User: The target is a DUF2829 domain-containing protein from Bacteroidales.

Target sequence: MKSERAEAYINANEMDAAYLVDKDGCGWAVIGIHQARKAVELAEQEAEERVYEKLTRWNDPKNRPPYGLWVLMKVFRIGGEPIYAGSFELGNVWVTEGGLVFTDDAENDDEYVVGWREIL

Starting nanobody, numbered sequentially along the chain: QVQLQESGGGLVQAGGSLRLSCAASERLSEKDAMGWFRQGPGKEREFAAAILGGVGYPYYADSVKGRFTISRDNDKNTVYLQMNSLKPDDTAVYYCAAGGFKSGRLLGDEGSFNYWGQGTQVTVSS

This is the structural model for those sequences.
């Protein structure tokens, strides 16, 4: 099951499940329709949260994108965090559309990449 | 203080090749940039190529892209400019430049370079 929340909910309600038994004595565990609807709701919420997180979350620059992938990058500078479009390139540098270059060493720079994300 | 020594300039026919070298007097770090600028007759000095870091991120002016290749040998503290398919318009004094690169800058900006060589003449005959 792709949703951990839905699976955990189903497992936690197992003791309250009714059983169907066929003519040969084989049983199937069942759940109530309200429990089934709740499990679906949890799975839907989890999927929506995962999509929202991917669309809005800034990735840690230490987890670099593939070389050349077009991304949004957020840069720290005094007075703000401007956002640039660009890519991470061979030589371990971030290069913006406008040609600005940021090295992969935030300790020694006044401006440095603090996050990135795919352009979806 | 870094001193830069260019070599490899000379006279070449159009379509020919030259390789310029620039040796630095001190070991340069992976955060240092080295590059080449050139000044043609009656023109302002213009960016040609630069390389950043030990593995090297190369950056080229549009006028030389695809014809020139910059490379760096960190063991020798030397940057090279391989110039192929030379044109008369490439005639210029070529200056080696080096400096500690700061993030958020254009790699081809003259202001990013603190040290300059004396220049080597490249002449491309028609």
């Amino acid at each position: 099951m792709k949703s951990e929340r839905a699976e955990a909910y189903i497992n936690a309600n197992e003791m309250d499940a009714a059983y169907l038994v066929d003519k040969d004595g084989c049983g199937w565990a069942v759940i109530g329709i309200h429990q089934a609807r709740k499990a679906v709701e949890l799975a839907e919420q989890e999927a929506e949260e995962r999509v929202y997180e991917k669309l809005t979350r800034w990735n840690d620059p230490k987890n670099r994108p593939p070389y050349g992938l077009w991304v949004l990058m957020k840069v720290f500078r005094i007075g703000g965090e401007p956002i640039y479009a660009g890519s991470f390139e061979l030589g371990n540098v971030w290069v913006t559309e406008g040609g600005l270059v940021f090295t992969d060493d935030a300790e020694n720079d006044d401006e440095y990449v603090v996050g990135w994300r795919e352009i979806l | 203080q870094v001193q830069l020594q260019e070599s490899g300039g000379g006279l070449v026919q159009a379509g020919g090749s030259l390789r310029l070298s620039c040796a630095a007097s001190e070991r340069l770090s992976e955060k240092d940039a080295m590059g080449w600028f050139r000044q043609g007759p009656g023109k302002e000095r213009e960016f040609a190529a630069a390389i950043l870091g030990g593995v090297g991120y190369p950056y080229y002016a549009d006028s030389v892209k695809g014809r020139f290749t910059i490379s760096r040998d960190n063991d020798k503290n030397t940057v090279y400019l391989q110039m192929n398919s030379l044109k008369p318009d490439d005639t210029a004094v070529y200056y080696c430049a080096a400096g500690g690169f700061k993030s958020g800058r254009l790699l081809g900006d003259e202001g990013s370079f603190n040290y300059w060589g004396q220049g080597t003449q490249v002449t491309v005959s028609s």

Expert: All structures and outcomes here come from computational prediction, and real binding may differ.

User: The first step is R105F, in the binder's CDR3. What happens?

Expert: Predicted affinity is higher, and R105F is carried forward. Both residues form a backbone hydrogen bond with target strand residue V101, so the differences lie elsewhere. Binder L52, F101 and S103 gain packing against target V101, V93 and T103, respectively, while binder K31 loses its salt bridge to D105 and Y57 leaves V93. An uncharged side chain may help the loop settle against this hydrophobic patch.

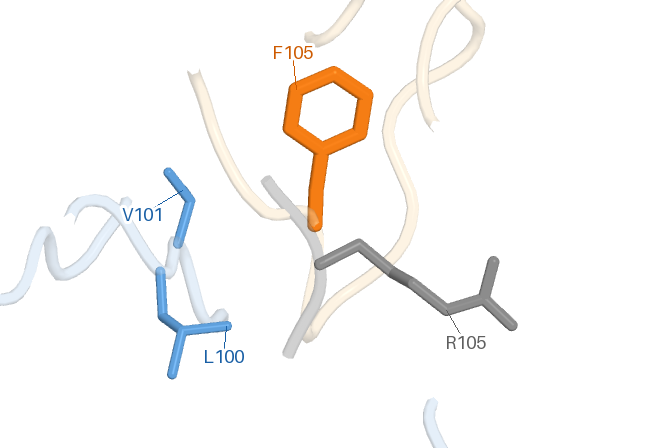
R105F beside target L100 and V101, with the old side chain gray, the new one orange and target residues blue. Each close-up shows one of several predicted models, with close polar atoms joined by dashes; a bond that most other predictions lack is treated as absent in the text.

User: What about E30S/K31R/Y57F/G99A?

Expert: This is a better predicted binder and becomes the best design so far. In CDR1, R31 rests against target T103 and restores the salt bridge to D105. In CDR2, F57 covers target E89 and V95 as tyrosine did. Binder S30 and A99 make no lasting contact, while S103 gains packing with target F102. No single substitution can be given the credit.

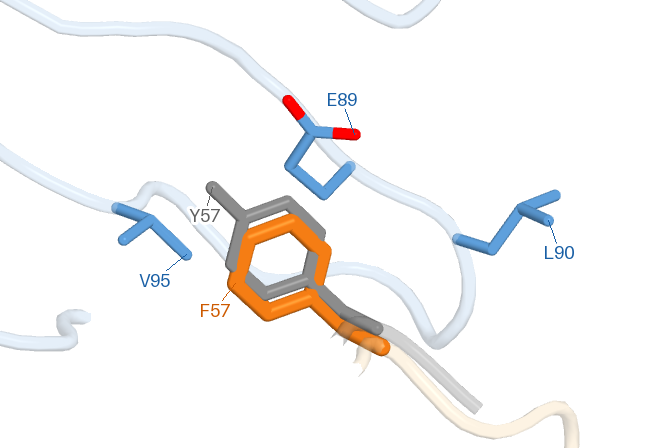
Y57F with target E89, L90 and V95.

User: And L107I, in CDR3?

Expert: Predicted affinity is about the same, so L107 stays. Either isomer lies against target G99 and V101 and makes the same backbone hydrogen bond to G99.

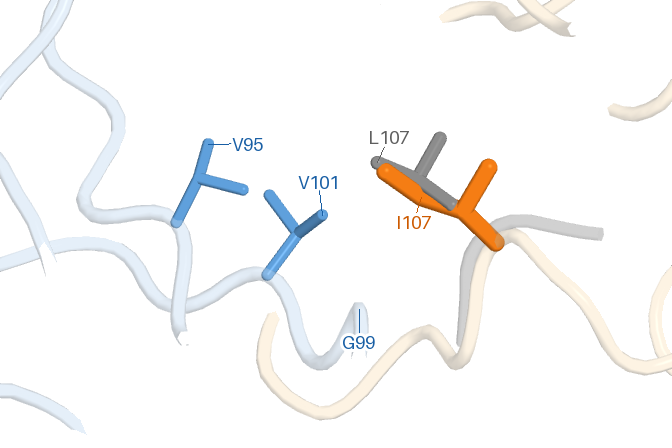
L107I with target V95, G99 and V101.

User: How does F57K fare?

Expert: It gives a poorer predicted binder, and F57 is kept. The ring's packing against target E89 and V95 is gone, and lysine only grazes W70, although binder R31 gains contact with V93. Despite the negative charge on E89, this site seems to prefer a broad nonpolar surface to a flexible cation.

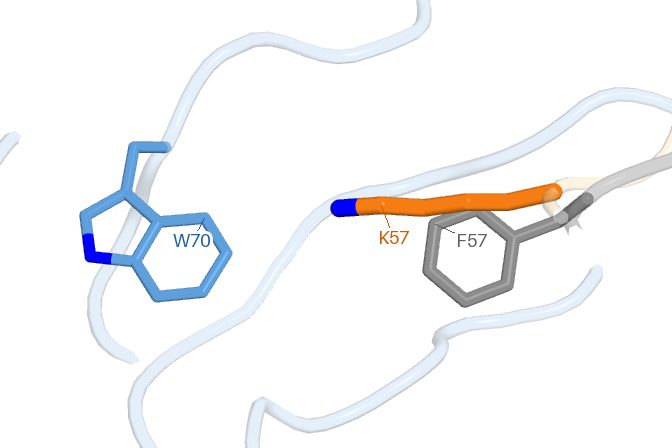
F57K near target W70, with the old binder laid onto the new pose.

User: What does S103A/L106A do in CDR3?

Expert: Predicted affinity is much lower, and the pair is dropped. A103 still meets target D109 but loses serine's contact with F102 and its hydrogen bonds to the backbone of T103 and E111. A106 scarcely reaches target G99 and L100, where leucine sat snugly. The missing hydroxyl, the missing bulk or both could be responsible.

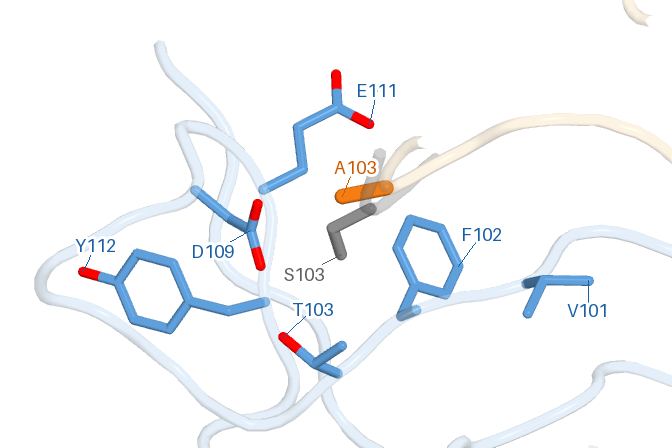
S103A with target F102, T103, D109, E111 and their neighbors.

User: What about F105Y/L106I?

Expert: It is a far poorer predicted binder and is set aside. The nanobody can no longer be placed reliably, so there are no new contacts to read. Previously, F105 bonded to the backbone of target V101 and L106 lay against G99 and L100. An added hydroxyl or branching close to the backbone might disturb that strand pairing.

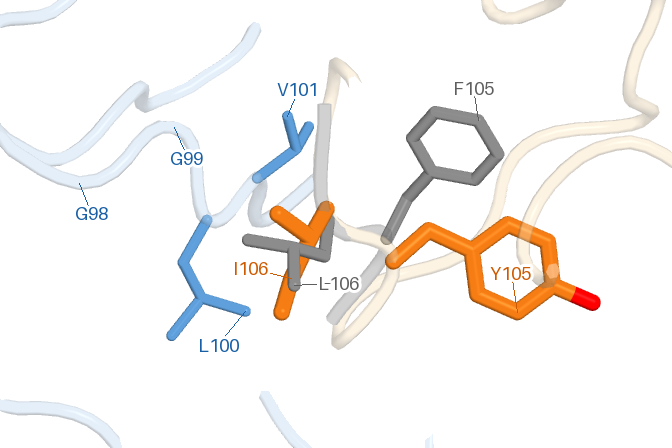
F105Y/L106I with target G98, G99, L100 and V101.

User: And R31N/L52F, across CDR1 and CDR2?

Expert: Predicted affinity falls sharply, so neither is kept. No dependable binding arrangement emerges. Asparagine cannot reproduce R31's salt bridge to target D105, and phenylalanine may be too large where L52 meets target V101, but the two effects cannot be separated.

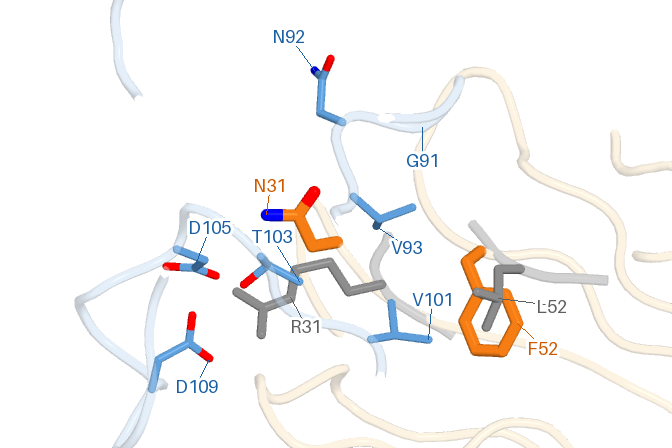
R31N/L52F with target residues including V93, V101, T103 and D105.

User: What comes of L52M/Y59L/S103I/F105Y?

Expert: A much poorer predicted binder, which is discarded. Its position on the target is uncertain. In the best design so far, binder L52 and Y59 touch target V101 and G99, while S103 and F105 hydrogen bond to the target backbone. Losing serine's hydroxyl is one plausible cause among several.

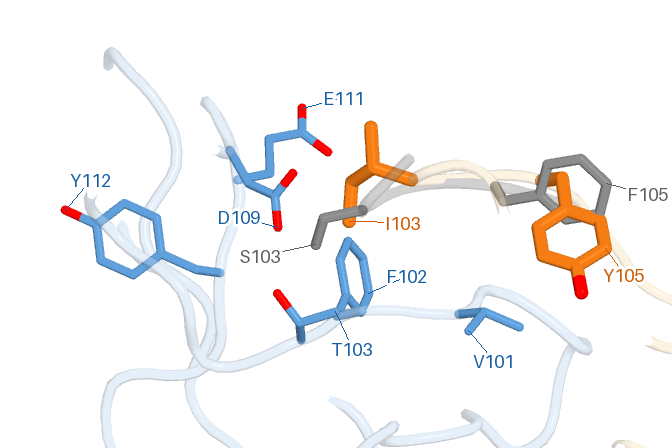
S103I and F105Y with target residues including V101, T103, D109 and E111.

User: How about F105I alone?

Expert: Predicted affinity hardly moves, and F105 stays. Isoleucine keeps the backbone bond to target V101 and also presses against that residue, while binder L107 loses its packing with target G99. An aromatic ring seems unnecessary here.

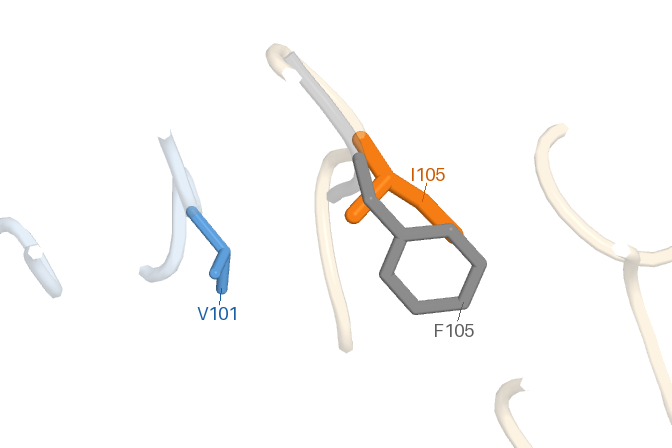
F105I with target V101.

User: What does F101R/S103G do?

Expert: It lowers predicted affinity greatly and is not adopted. The model finds no trustworthy complex. Arginine puts a charge where F101 covered target V93, V101 and T103, and glycine removes the hydroxyl that bonded to target T103 and E111. Either could unsettle CDR3.

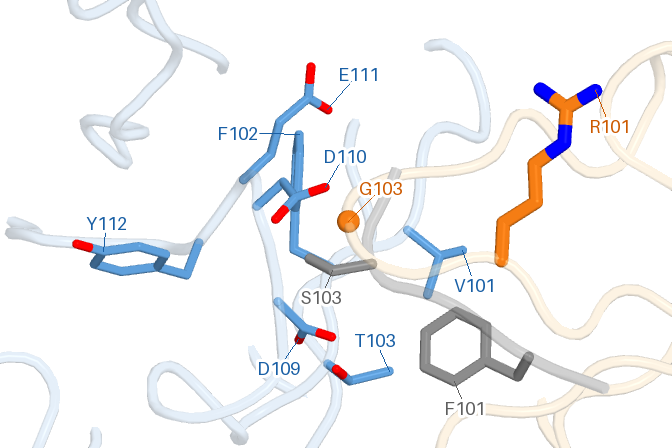
F101R/S103G with target residues including V101, F102, T103 and E111.

User: And F57M/L106V?

Expert: This variant is a far poorer predicted binder, so both are dropped. Its placement is unresolved. Methionine lacks the flat face that F57 offers target E89 and V95, and valine has less reach than L106 toward target G99 and L100. Both changes may weaken packing.

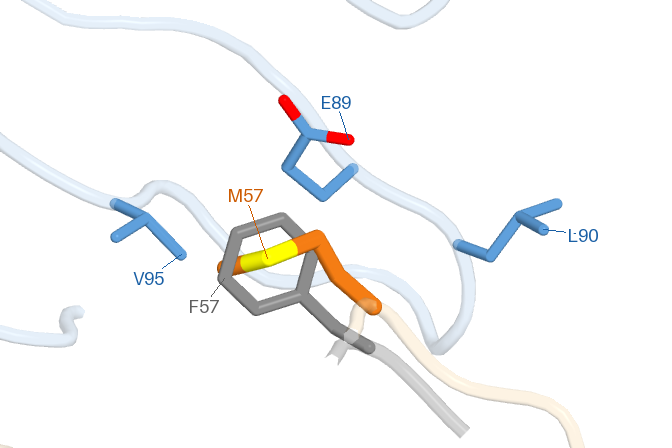
F57M with target E89, L90 and V95.

User: The next step is L107I/F113Y, both in CDR3. How does it compare?

Expert: Predicted affinity is higher, making this the best design so far. I107 keeps leucine's contacts with target G99 and V101, and binder Y59 gains a hydrogen bond to the backbone of target E97. Since L107I alone was neutral, F113Y appears to matter, by itself or together with I107. Neither F113 nor Y113 steadily touches the target, so the effect is presumably indirect.

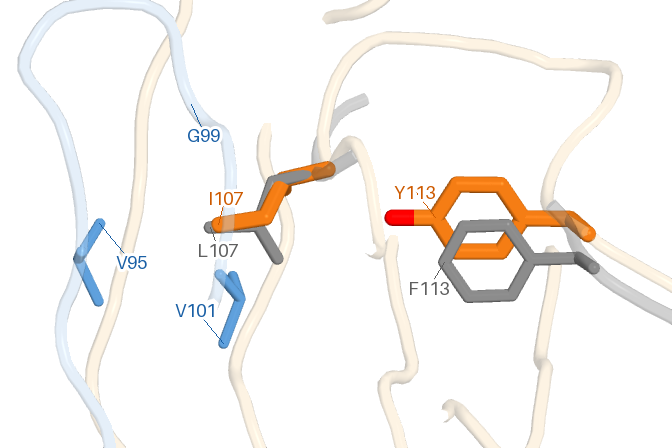
L107I/F113Y with target V95, G99 and V101.

User: What about F101Y?

Expert: It is a comparable predicted binder, and F101 remains. Tyrosine preserves the ring's packing against target V93 and V101 and adds contact with T103, without evident benefit.

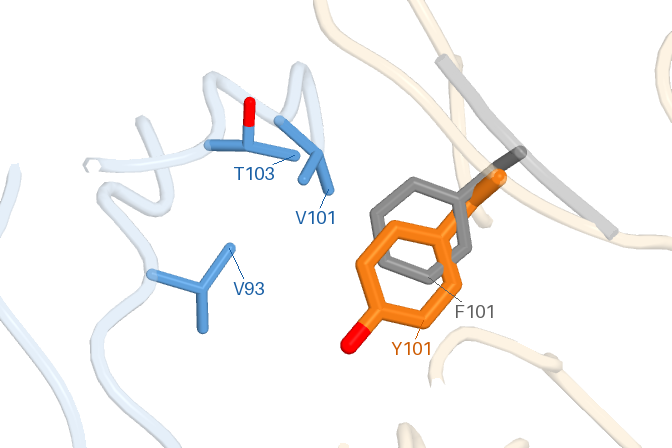
F101Y with target V93, V101 and T103.

User: And V55E/K102R, in CDR2 and CDR3?

Expert: Predicted affinity is essentially unchanged, so neither is taken up. E55 leans on target L90 as valine did. K102 only brushes target V101 and D109, and R102 is similarly loose near V101, T103 and N108. Binder L52 loses its contact with V101.

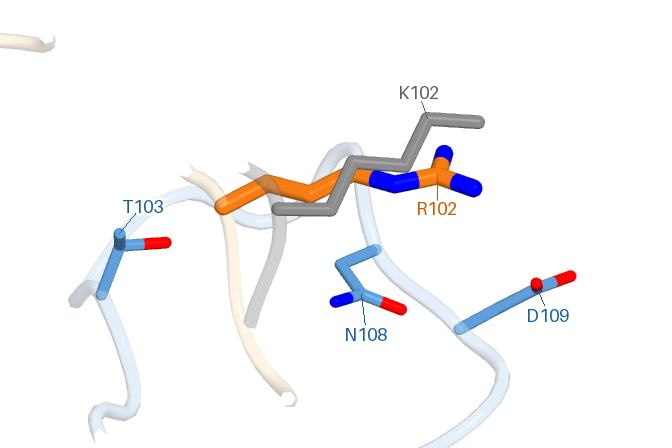
K102R with target T103, N108 and D109.

User: What does K102R do by itself?

Expert: It leaves predicted affinity level, and K102 stays. Arginine skims target V101, T103 and D109 without forming a salt bridge, suggesting that this side chain is peripheral.

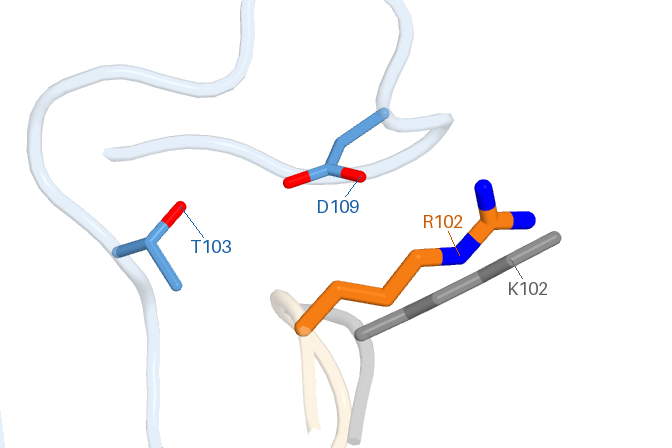
K102R with target T103 and D109.

User: How does L106W fare?

Expert: The predicted affinity is similar, so L106 is retained. Tryptophan keeps the packing against target G99 and L100 and extends to G98. There seems to be room for a larger side chain, but little reward.

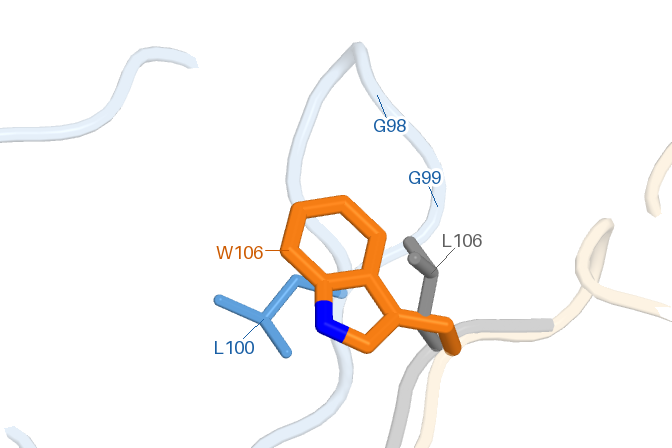
L106W with target G98, G99 and L100.

User: What about G54S/P58T in CDR2?

Expert: Predicted affinity holds steady, and the pair is not carried forward. Neither position has a lasting target contact before or after. Binder S103 loses its hydrogen bond to target E111, so that particular bond may be dispensable.

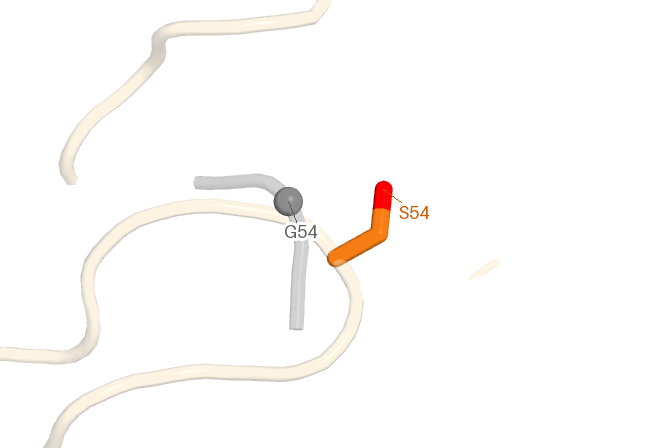
G54S, with no target residue close enough to be drawn.

User: And Y59N/F101L/S103E/G104K?

Expert: Predicted affinity is far lower, and the set is rejected. No reliable pose is found. The substitutions remove the Y59 ring from target V95 and G99 and the F101 ring from V93 and V101. E103 may repel target D109 and E111, and K104 may crowd the spot where glycine bonds to V101's backbone. Their individual effects are unknown.

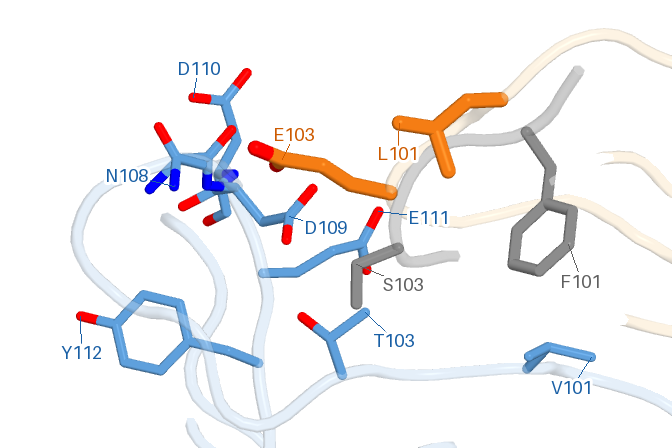
S103E and F101L near target V101, T103, D109 and E111, with the variant laid onto the earlier design's pose.

User: Which design is best overall?

Expert: It is E30S/K31R/Y57F/G99A/R105F/L107I/F113Y, a far better predicted binder than the start, with an interface modelled at moderate confidence.

Final sequence: QVQLQESGGGLVQAGGSLRLSCAASERLSSRDAMGWFRQGPGKEREFAAAILGGVGFPYYADSVKGRFTISRDNDKNTVYLQMNSLKPDDTAVYYCAAAGFKSGFLIGDEGSYNYWGQGTQVTVSS

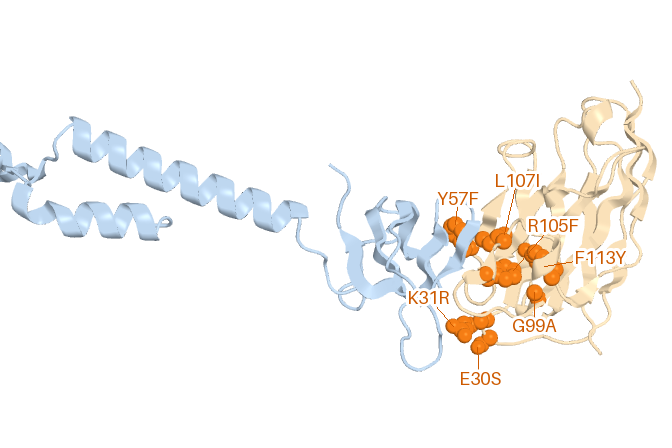
The whole final complex, with the target pale blue, the binder pale orange and side chains that differ from the start as orange spheres.

User: What does this target want from a binder?

Expert: The predictions favor a CDR3 that pairs with the target's strand, with the backbones of binder G104 and F105 bonding to V101 and that of I107 to G99. Around this pairing they favor nonpolar surfaces: F or Y at binder position 101, F or I at 105, L or W at 106, and L or I at 107. Binder S103 supplies a small hydrogen bond donor for the target backbone at T103, and every variant replacing it fares much worse, though always alongside other substitutions.

In CDR2, the favored design has an aromatic ring at 57 over target E89 and V95, Y59 bonding to the backbone of E97 and G99, and L52 and V55 against V101 and L90. In CDR1, R31 offers a positive charge to an acidic target loop, pairing with D109 in the final complex.

The clearest thing to avoid is lysine at 57. The predictions also disfavor combinations containing A, I or V at 106, Y at 105, or R or L at 101, or replacing L52 or Y59, although none of these changes is seen alone.